The starting design is a 64-residue minibinder directed at a bacterial IrrE N-terminal-like domain-containing protein. All structures and binding effects described here are computed, and none has been measured experimentally.

Target sequence: MNAEQLSRVGEKLVKRCGSRDPFEIARQLGINVMLCENFGSLKGMYRVIKRNRFIFLNNSLDENMLRIVCAHELGHDQLHRNMAKTTPIHEFMLYDMKSKPEYEANIVAAEILMDSDEVLRYIYEYGYTAEQIARAMSTDINLVALKVAHLATLGYNLHALEHKSNFLK

Starting binder sequence: GDEDFKLTDEEQDLDDEADLQLLADPKYPIHTSIFVTAAMMSPRAGLNHIMKEYRKLKRQGKVQ

Modelled complex:
């Protein structure tokens, strides 16, 4: 999918469900979300067993990371569901940008969790760093960085950030 | 098993799917570890694992 198509996937979910809360979205979609013990370094997992969809989340993750991983698995539910019918999709490293399916799931997660107009307002009106945006929107600095790069790909003028040396600190 | 009759593979699959929806409901005291283990297996083996563990717990009186 191209950048515009990925944005529409996330926006359609938010509009359809009336929420940016990935747990509420999953509930409305009829996806079984399970908080799991003893996952070690595994952050999350997406699987389809028959026609039942499952998101498994590492319960040792903090609240922000649980939201991000849940939103990431919603990306797999929308884009890669057929891949999960025979084997699970495992998430050990959330921001693996070398894998196209993982990149696509991260973009959908960013679109679900972070409204584009709100991110732009934080940057241009409030002068927030990526860390400040991550705190304000209950995500993390890596997903904010991905969201901003995605906005640039969509044609938003973000030249002000090129000269802001501390934006990603 | 000790099954007294056989369903076709398709009939068994539909029956197991209905039970899976019930067992995944958070109102029922089924350990998430059962679903995690099943998720790591092939589709048929995973479904069978869930059903086997449910029947085991039922025999032990740990579920209704």
């Amino acid at each position: 999918m191209n950048a515009e198509q990925l944005s529409r996937v996330g926006e359609k979910l938010v509009k359809r469900c009336g929420s940016r809360d990935p747990f509420e979205i999953a509930r409305q979609l009829g996806i079984n979300v399970m908080l799991c013990e003893n996952f070690g370094s595994l952050k999350g997992m997406y699987r389809v067993i028959k026609r039942n969809r499952f998101i498994f989340l590492n319960n040792s993750l903090d609240e922000n990371m649980l939201r991000i991983v849940c939103a990431h698995e919603l990306g797999h539910d929308q884009l890669h569901r057929n891949m999960a019918k025979t084997t699970p999709i495992h998430e050990f490293m959330l921001y693996d940008m070398k894998s196209k399916p993982e990149y696509e799931a991260n973009i959908v997660a960013a679109e679900i969790l972070m409204d584009s107009d709100e991110v732009l307002r934080y940057i241009y009106e409030y002068g927030y760093t990526a860390e400040q945006i991550a705190r304000a929107m209950s995500t993390d600095i890596n997903l904010v960085a991905l969201k901003v790069a995605h906005l640039a790909t969509l044609g938003y003028n973000l030249h002000a950030l090129e000269h802001k040396s501390n934006f990603l600190k | 098993g000790d099954e007294d009759f056989k369903l076709t593979d398709e009939e068994q699959d539909l029956d197991d799917e209905a039970d899976l929806q019930l067992l995944a409901d958070p109102k029922y005291p089924i350990h998430t570890s059962i679903f995690v283990t099943a998720a790591m297996m092939s589709p048929r083996a995973g479904l069978n694992h869930i059903m086997k563990e449910y029947r085991k717990l039922k025999r032990q009186g740990k579920v209704q």

Binder helix 2 lies across a largely hydrophobic surface formed mainly by the target's strands. Its Thr32, Phe35 and Val36 cover target Met34, Cys36, Phe39, Phe54 and Phe56, while its Met40 reaches target Met45 and His90. Binder Ala39 and Met41 form backbone hydrogen bonds with target Arg47. Helix 1 runs alongside, meeting target Asn32, Lys50, Arg51, Asn52 and Phe54, and helix 3 touches target Lys50 and Thr86.

## Mutant 1: D19M

D19M is strongly favored by the calculation over the starting design. Asp19, in binder helix 1, has no stable target partner, whereas methionine rests against target Asn52 and Phe54. Replacing a charge with a flexible nonpolar chain probably helps cover the aromatic ring. Elsewhere, binder Gln12 and Asp16 gain polar interactions with target Lys50 and binder Leu23 reaches target Asn32, while binder Leu20 and Val36 leave target Asn52 and Cys36, respectively. D19M is carried forward.

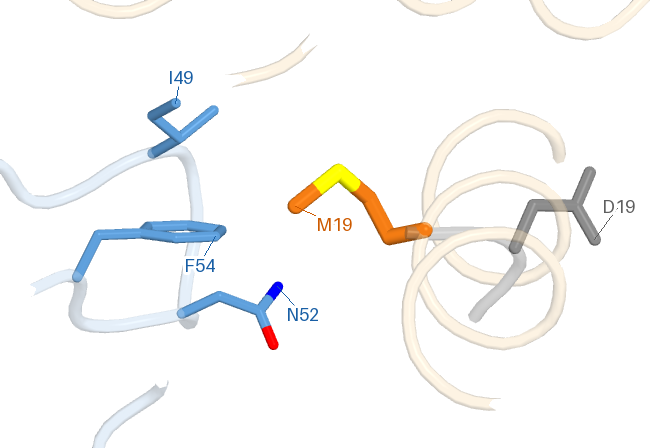
D19M with target Ile49, Asn52 and Phe54; close-ups show the old side chain in gray, the new one in orange and target residues in blue. Here and below, any dashes link polar atoms that lie close in one sampled model; the text counts only contacts that most of the models share.

## Mutant 2: M19Q

M19Q ranks far worse than mutant 1, the best design so far. Glutamine is about as long as methionine but would bring a polar amide to the contact with target Asn52 and Phe54. The mutant cannot be placed reliably on the target, suggesting that reach alone is insufficient here. Met19 is retained.

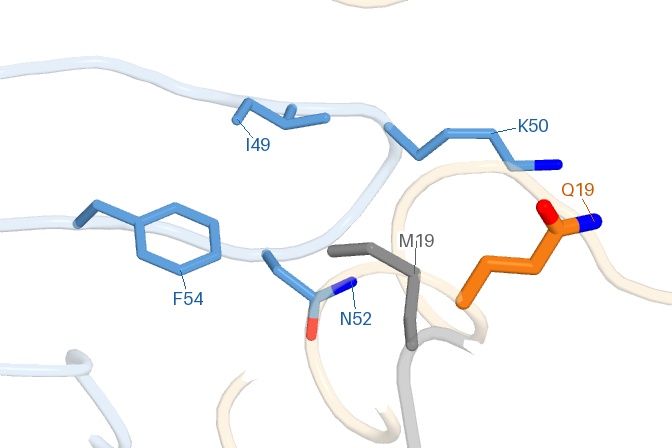
M19Q overlaid on the earlier design's pose, with target Ile49, Lys50, Asn52 and Phe54.

## Mutant 3: Y28N+L47V

With Y28N+L47V, the modelled interface improves greatly. Binder loop position 28 has no persistent target contact before or after, and the smaller valine in helix 3 meets target Lys50 as leucine does. Binder Ala39 gains a contact with target Met45. These small differences do not readily explain the improvement, and neither mutation can be credited alone. Both are carried forward.

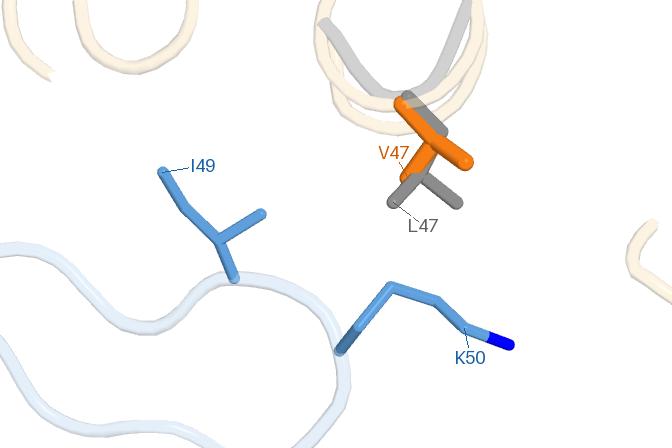
L47V beside target Ile49 and Lys50.

## Mutant 4: D16Y+F35Y

D16Y+F35Y is predicted to be strongly deleterious. In mutant 3, Asp16 of binder helix 1 forms a salt bridge with target Arg51; tyrosine instead leans against target Lys50. Binder Tyr35 keeps the contacts with target Met34, Phe54 and Phe56, but brings a hydroxyl to this nonpolar patch. Binder Asp13 gains a salt bridge to target Lys50, while binder Asp15, Met19 and Ala39 lose target Lys50, Phe54 and Met45, respectively. Either the lost charge or a poorly solvated hydroxyl could be responsible. Neither mutation is kept.

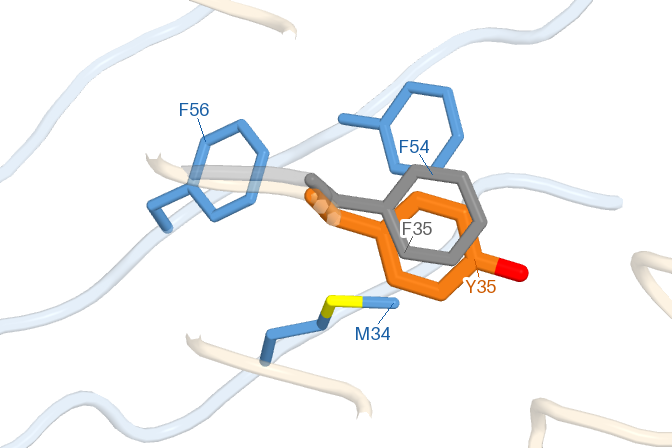
F35Y with target Met34, Phe54 and Phe56.

## Mutant 5: S42Y

The calculation strongly disfavors S42Y. Ser42, in the binder loop between helices 2 and 3, only grazes target Arg47 and Thr86, and the tyrosine mutant has no dependable bound model. A large ring may disturb this turn and the neighboring backbone hydrogen bonds to target Arg47. Serine stays.

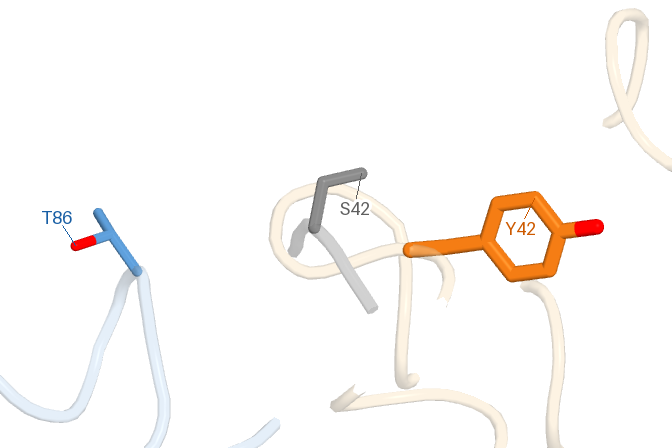
S42Y superimposed on the earlier design's pose, near target Thr86.

## Mutant 6: Q12D+M40G

Q12D+M40G ranks far worse than mutant 3 and is dropped. Before mutation, Gln12 in binder helix 1 lightly touches target Lys50, and binder Met40 lies against target Met45 and His90. Afterward, the binder's placement is uncertain. Glycine removes a nonpolar side chain and tends to destabilize helices, a plausible cause that cannot be separated from the added charge at position 12.

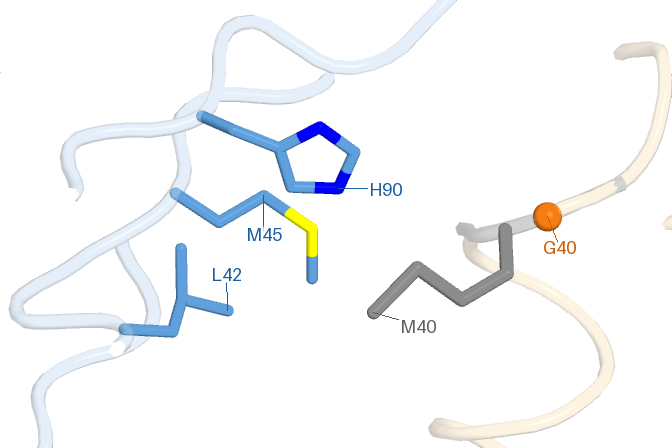
M40G overlaid on the earlier design's pose, with target Leu42, Met45 and His90.

## Mutant 7: D15F+T32V

D15F+T32V is predicted to be beneficial. In binder helix 1, Phe15 gives up a salt bridge to target Lys50 but still lies against that residue, whose hydrocarbon stem can suit a ring. In helix 2, Val32 preserves the contact with target Met34 while exchanging a hydroxyl for a methyl group.

The binder's N-terminal loop also engages: Glu3 meets target Lys85 and Thr86, and Phe5 gains a backbone hydrogen bond with target Lys50. Binder Ala39 loses target Met45. The contribution of each mutation is unresolved, and the double mutant becomes the best design so far.

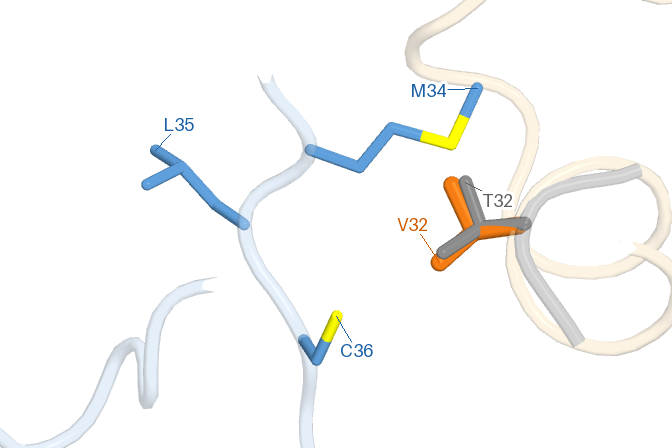
T32V with target Met34, Leu35 and Cys36.

## Mutant 8: V32F

The modelled interface deteriorates sharply with V32F. Valine sits against target Met34, whereas phenylalanine, despite its size, only skims target Met34, Cys36 and Glu37. This end of binder helix 2 appears to suit a compact side chain, and Val32 is retained.

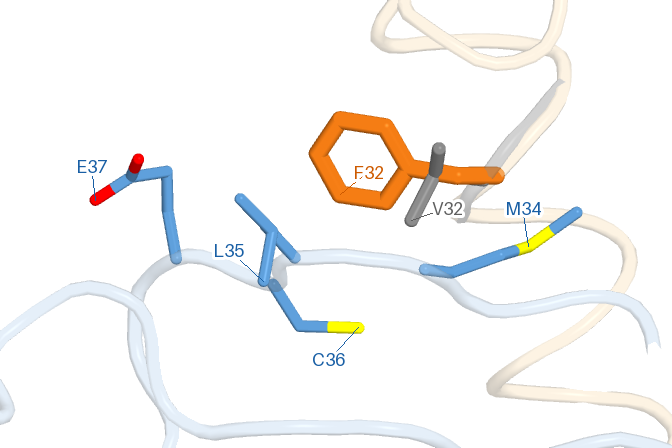
V32F beside target Met34, Leu35, Cys36 and Glu37.

## Mutant 9: V36W+M41Y

V36W+M41Y is heavily disfavored by the calculation. In mutant 7, binder Val36 contacts target Phe39 and Phe56, and binder loop residue Met41 has a backbone hydrogen bond with target Arg47. No reliable arrangement emerges with the two aromatic replacements. Tryptophan may crowd the helix face, or tyrosine may displace the loop. Both are discarded.

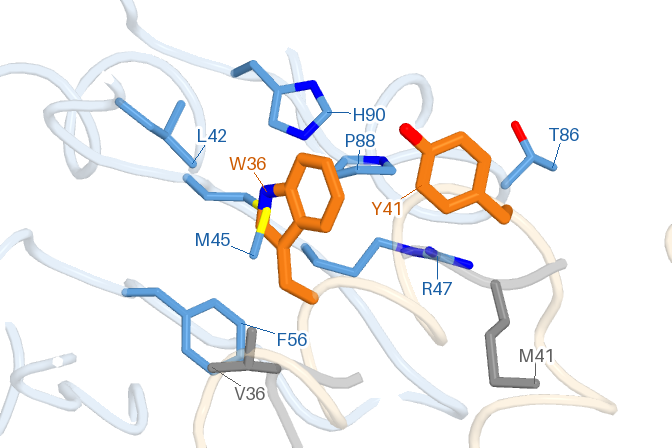
V36W+M41Y overlaid on the earlier design's pose, with target residues including Met45, Arg47, Phe56 and His90.

## Mutant 10: E3D

E3D is predicted to be neutral. Glu3 in the binder's N-terminal loop rests on target Lys85 and Thr86, while the shorter aspartate makes only glancing contact at a different site, target Lys50 and Arg51. The original contact therefore seems to contribute little. Mutant 7 remains the best design so far.

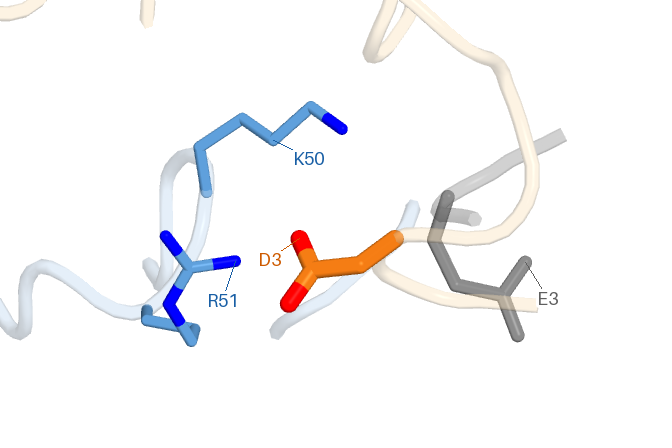
E3D with the old binder superimposed on the new pose, near target Lys50 and Arg51.

## Mutant 11: Q21N+V36A

Q21N+V36A ranks about level with mutant 7 and is not adopted. Neither amide at position 21 of binder helix 1 consistently reaches the target. In helix 2, Ala36 keeps the contact with target Phe56 but loses target Phe39. That extra contact appears dispensable, although compensation between the mutations cannot be excluded.

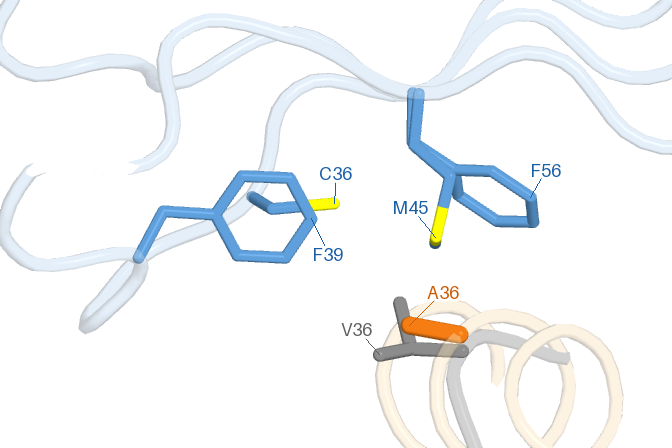
V36A with target Cys36, Phe39, Met45 and Phe56.

## Mutant 12: L23Y+F35E

L23Y+F35E is predicted to be highly deleterious. Leu23 of binder helix 1 ordinarily meets target Asn32 and Phe54, and binder Phe35 covers target Met34, Phe54 and Phe56. The mutant has no trustworthy docked structure. Burying glutamate on this hydrophobic patch would probably be costly, though the bulkier Tyr23 may also interfere. Neither is carried forward.

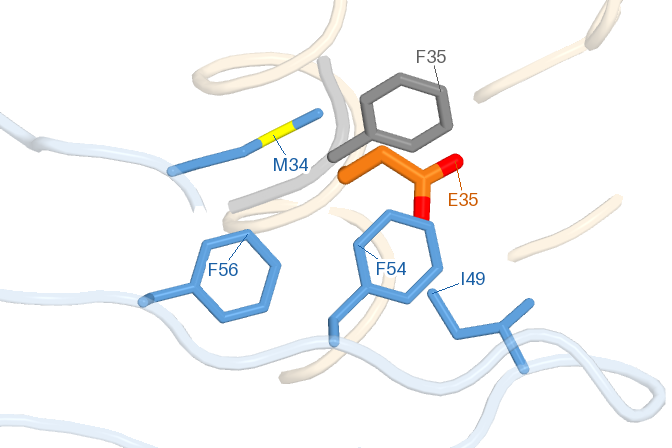
F35E overlaid on the earlier design's pose, with target Met34, Ile49, Phe54 and Phe56.

## Mutant 13: F5Y+A38T

F5Y+A38T ranks much worse than the best design so far and is set aside. Binder loop residue Phe5 lies against target Lys50 and shares a backbone hydrogen bond with it, while Ala38 in helix 2 just brushes target Arg47 and Ile49. The mutant's position is too uncertain to assign contacts. Branched threonine may fit the helix poorly, but an effect of the tyrosine hydroxyl is also possible.

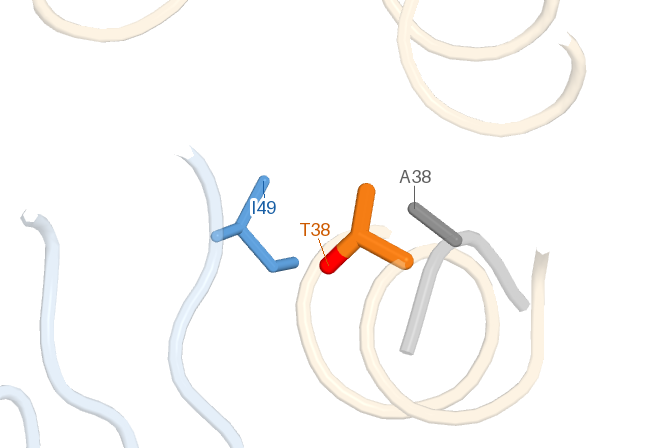
A38T superimposed on the earlier design's pose, beside target Ile49.

## Mutant 14: E3T+M40T

The calculation is essentially indifferent to E3T+M40T. Binder Thr3 retains glutamate's contacts with target Lys85 and Thr86. Binder Thr40 loses methionine's contact with target Met45 and only fringes target Arg47 and Pro88. A long side chain at position 40 thus seems unnecessary, so the result for mutant 6 may owe more to glycine's flexibility or to Q12D. Mutant 7 is kept.

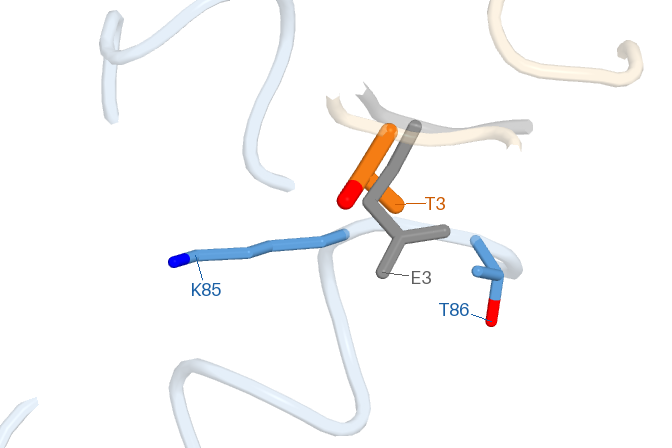
E3T with target Lys85 and Thr86.

## Mutant 15: M19L+A38I

With M19L+A38I, the modelled interface deteriorates greatly. Binder Leu19 makes only marginal contact with target Asn52 and Phe54, which methionine covers, while binder Ile38 presses on target Ile49 more fully than alanine does. Binder Leu23 loses target Phe54 and binder Ile50 loses target Ile49, although binder Val36 gains target Cys36. Leucine may lack the necessary reach, or isoleucine may push neighboring residues off the target. The pair is rejected.

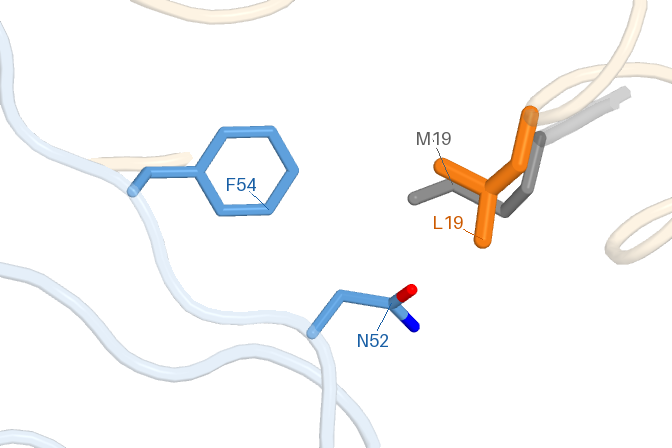
M19L beside target Asn52 and Phe54.

## Mutant 16: F35P

F35P is strongly disfavored by the calculation. Proline removes the ring that spans target Met34, Phe54 and Phe56, and the binder can no longer be positioned with confidence. Lost hydrophobic contact and distortion of helix 2 are both likely causes. Phe35 is retained.

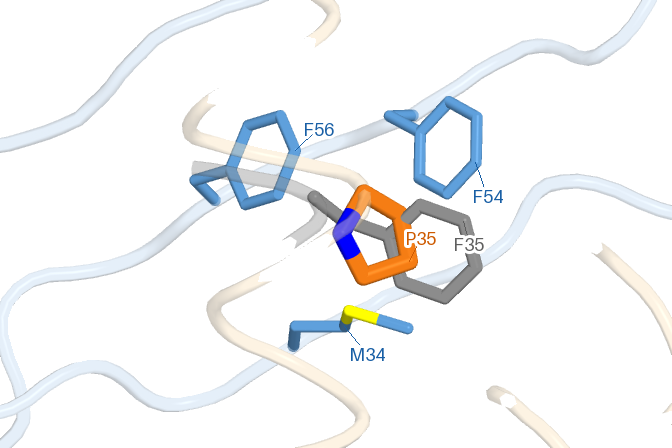
F35P overlaid on the earlier design's pose, with target Met34, Phe54 and Phe56.

## Final design and target preferences

Mutant 7 is the best design overall. It carries D15F+D19M+Y28N+T32V+L47V, ranks far better than the starting design and has a confidently predicted interface.

Final binder sequence: GDEDFKLTDEEQDLFDEAMLQLLADPKNPIHVSIFVTAAMMSPRAGVNHIMKEYRKLKRQGKVQ

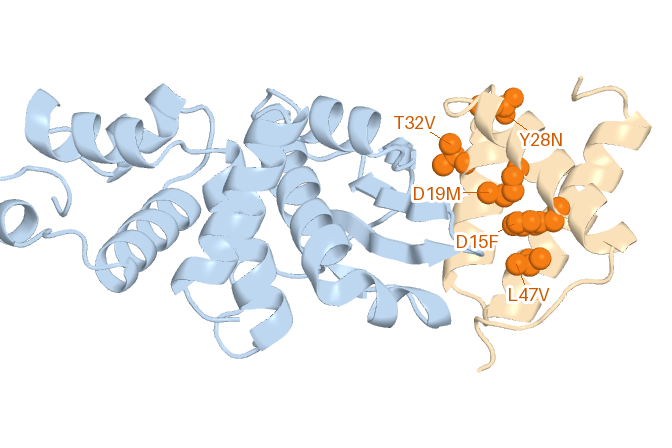
The final complex, with the target in pale blue, the binder in pale orange and side chains that differ from the start as orange spheres.

The predictions favor nonpolar coverage of target Met34, Phe54 and Phe56 by well-fitted side chains. On the binder, this means phenylalanine at 35, flexible methionine at 19 and a compact residue such as valine at 32, supported by Leu23 and by valine or alanine at 36. Met19 has the clearest support, since both aspartate and glutamine rank far worse there in single-residue comparisons.

Around this core, the favored model has backbone hydrogen bonds linking binder Ala39 and Met41 to target Arg47, and binder Phe5 to target Lys50. Binder Phe15, Pro43 and Ile50 cover target Lys50, Thr86 and Ile49, respectively. Small residues appear preferable at binder positions 38 and 42, although the evidence for 38 comes only from double mutants. Positions 3, 21 and 40 appear to tolerate some variation.

The calculations argue against a polar residue at binder position 19, large rings at 32 or 42, and proline at 35. Less certainly, because these mutations come in pairs, they also disfavor a hydroxyl or charge at 35, tryptophan at 36 and glycine at 40.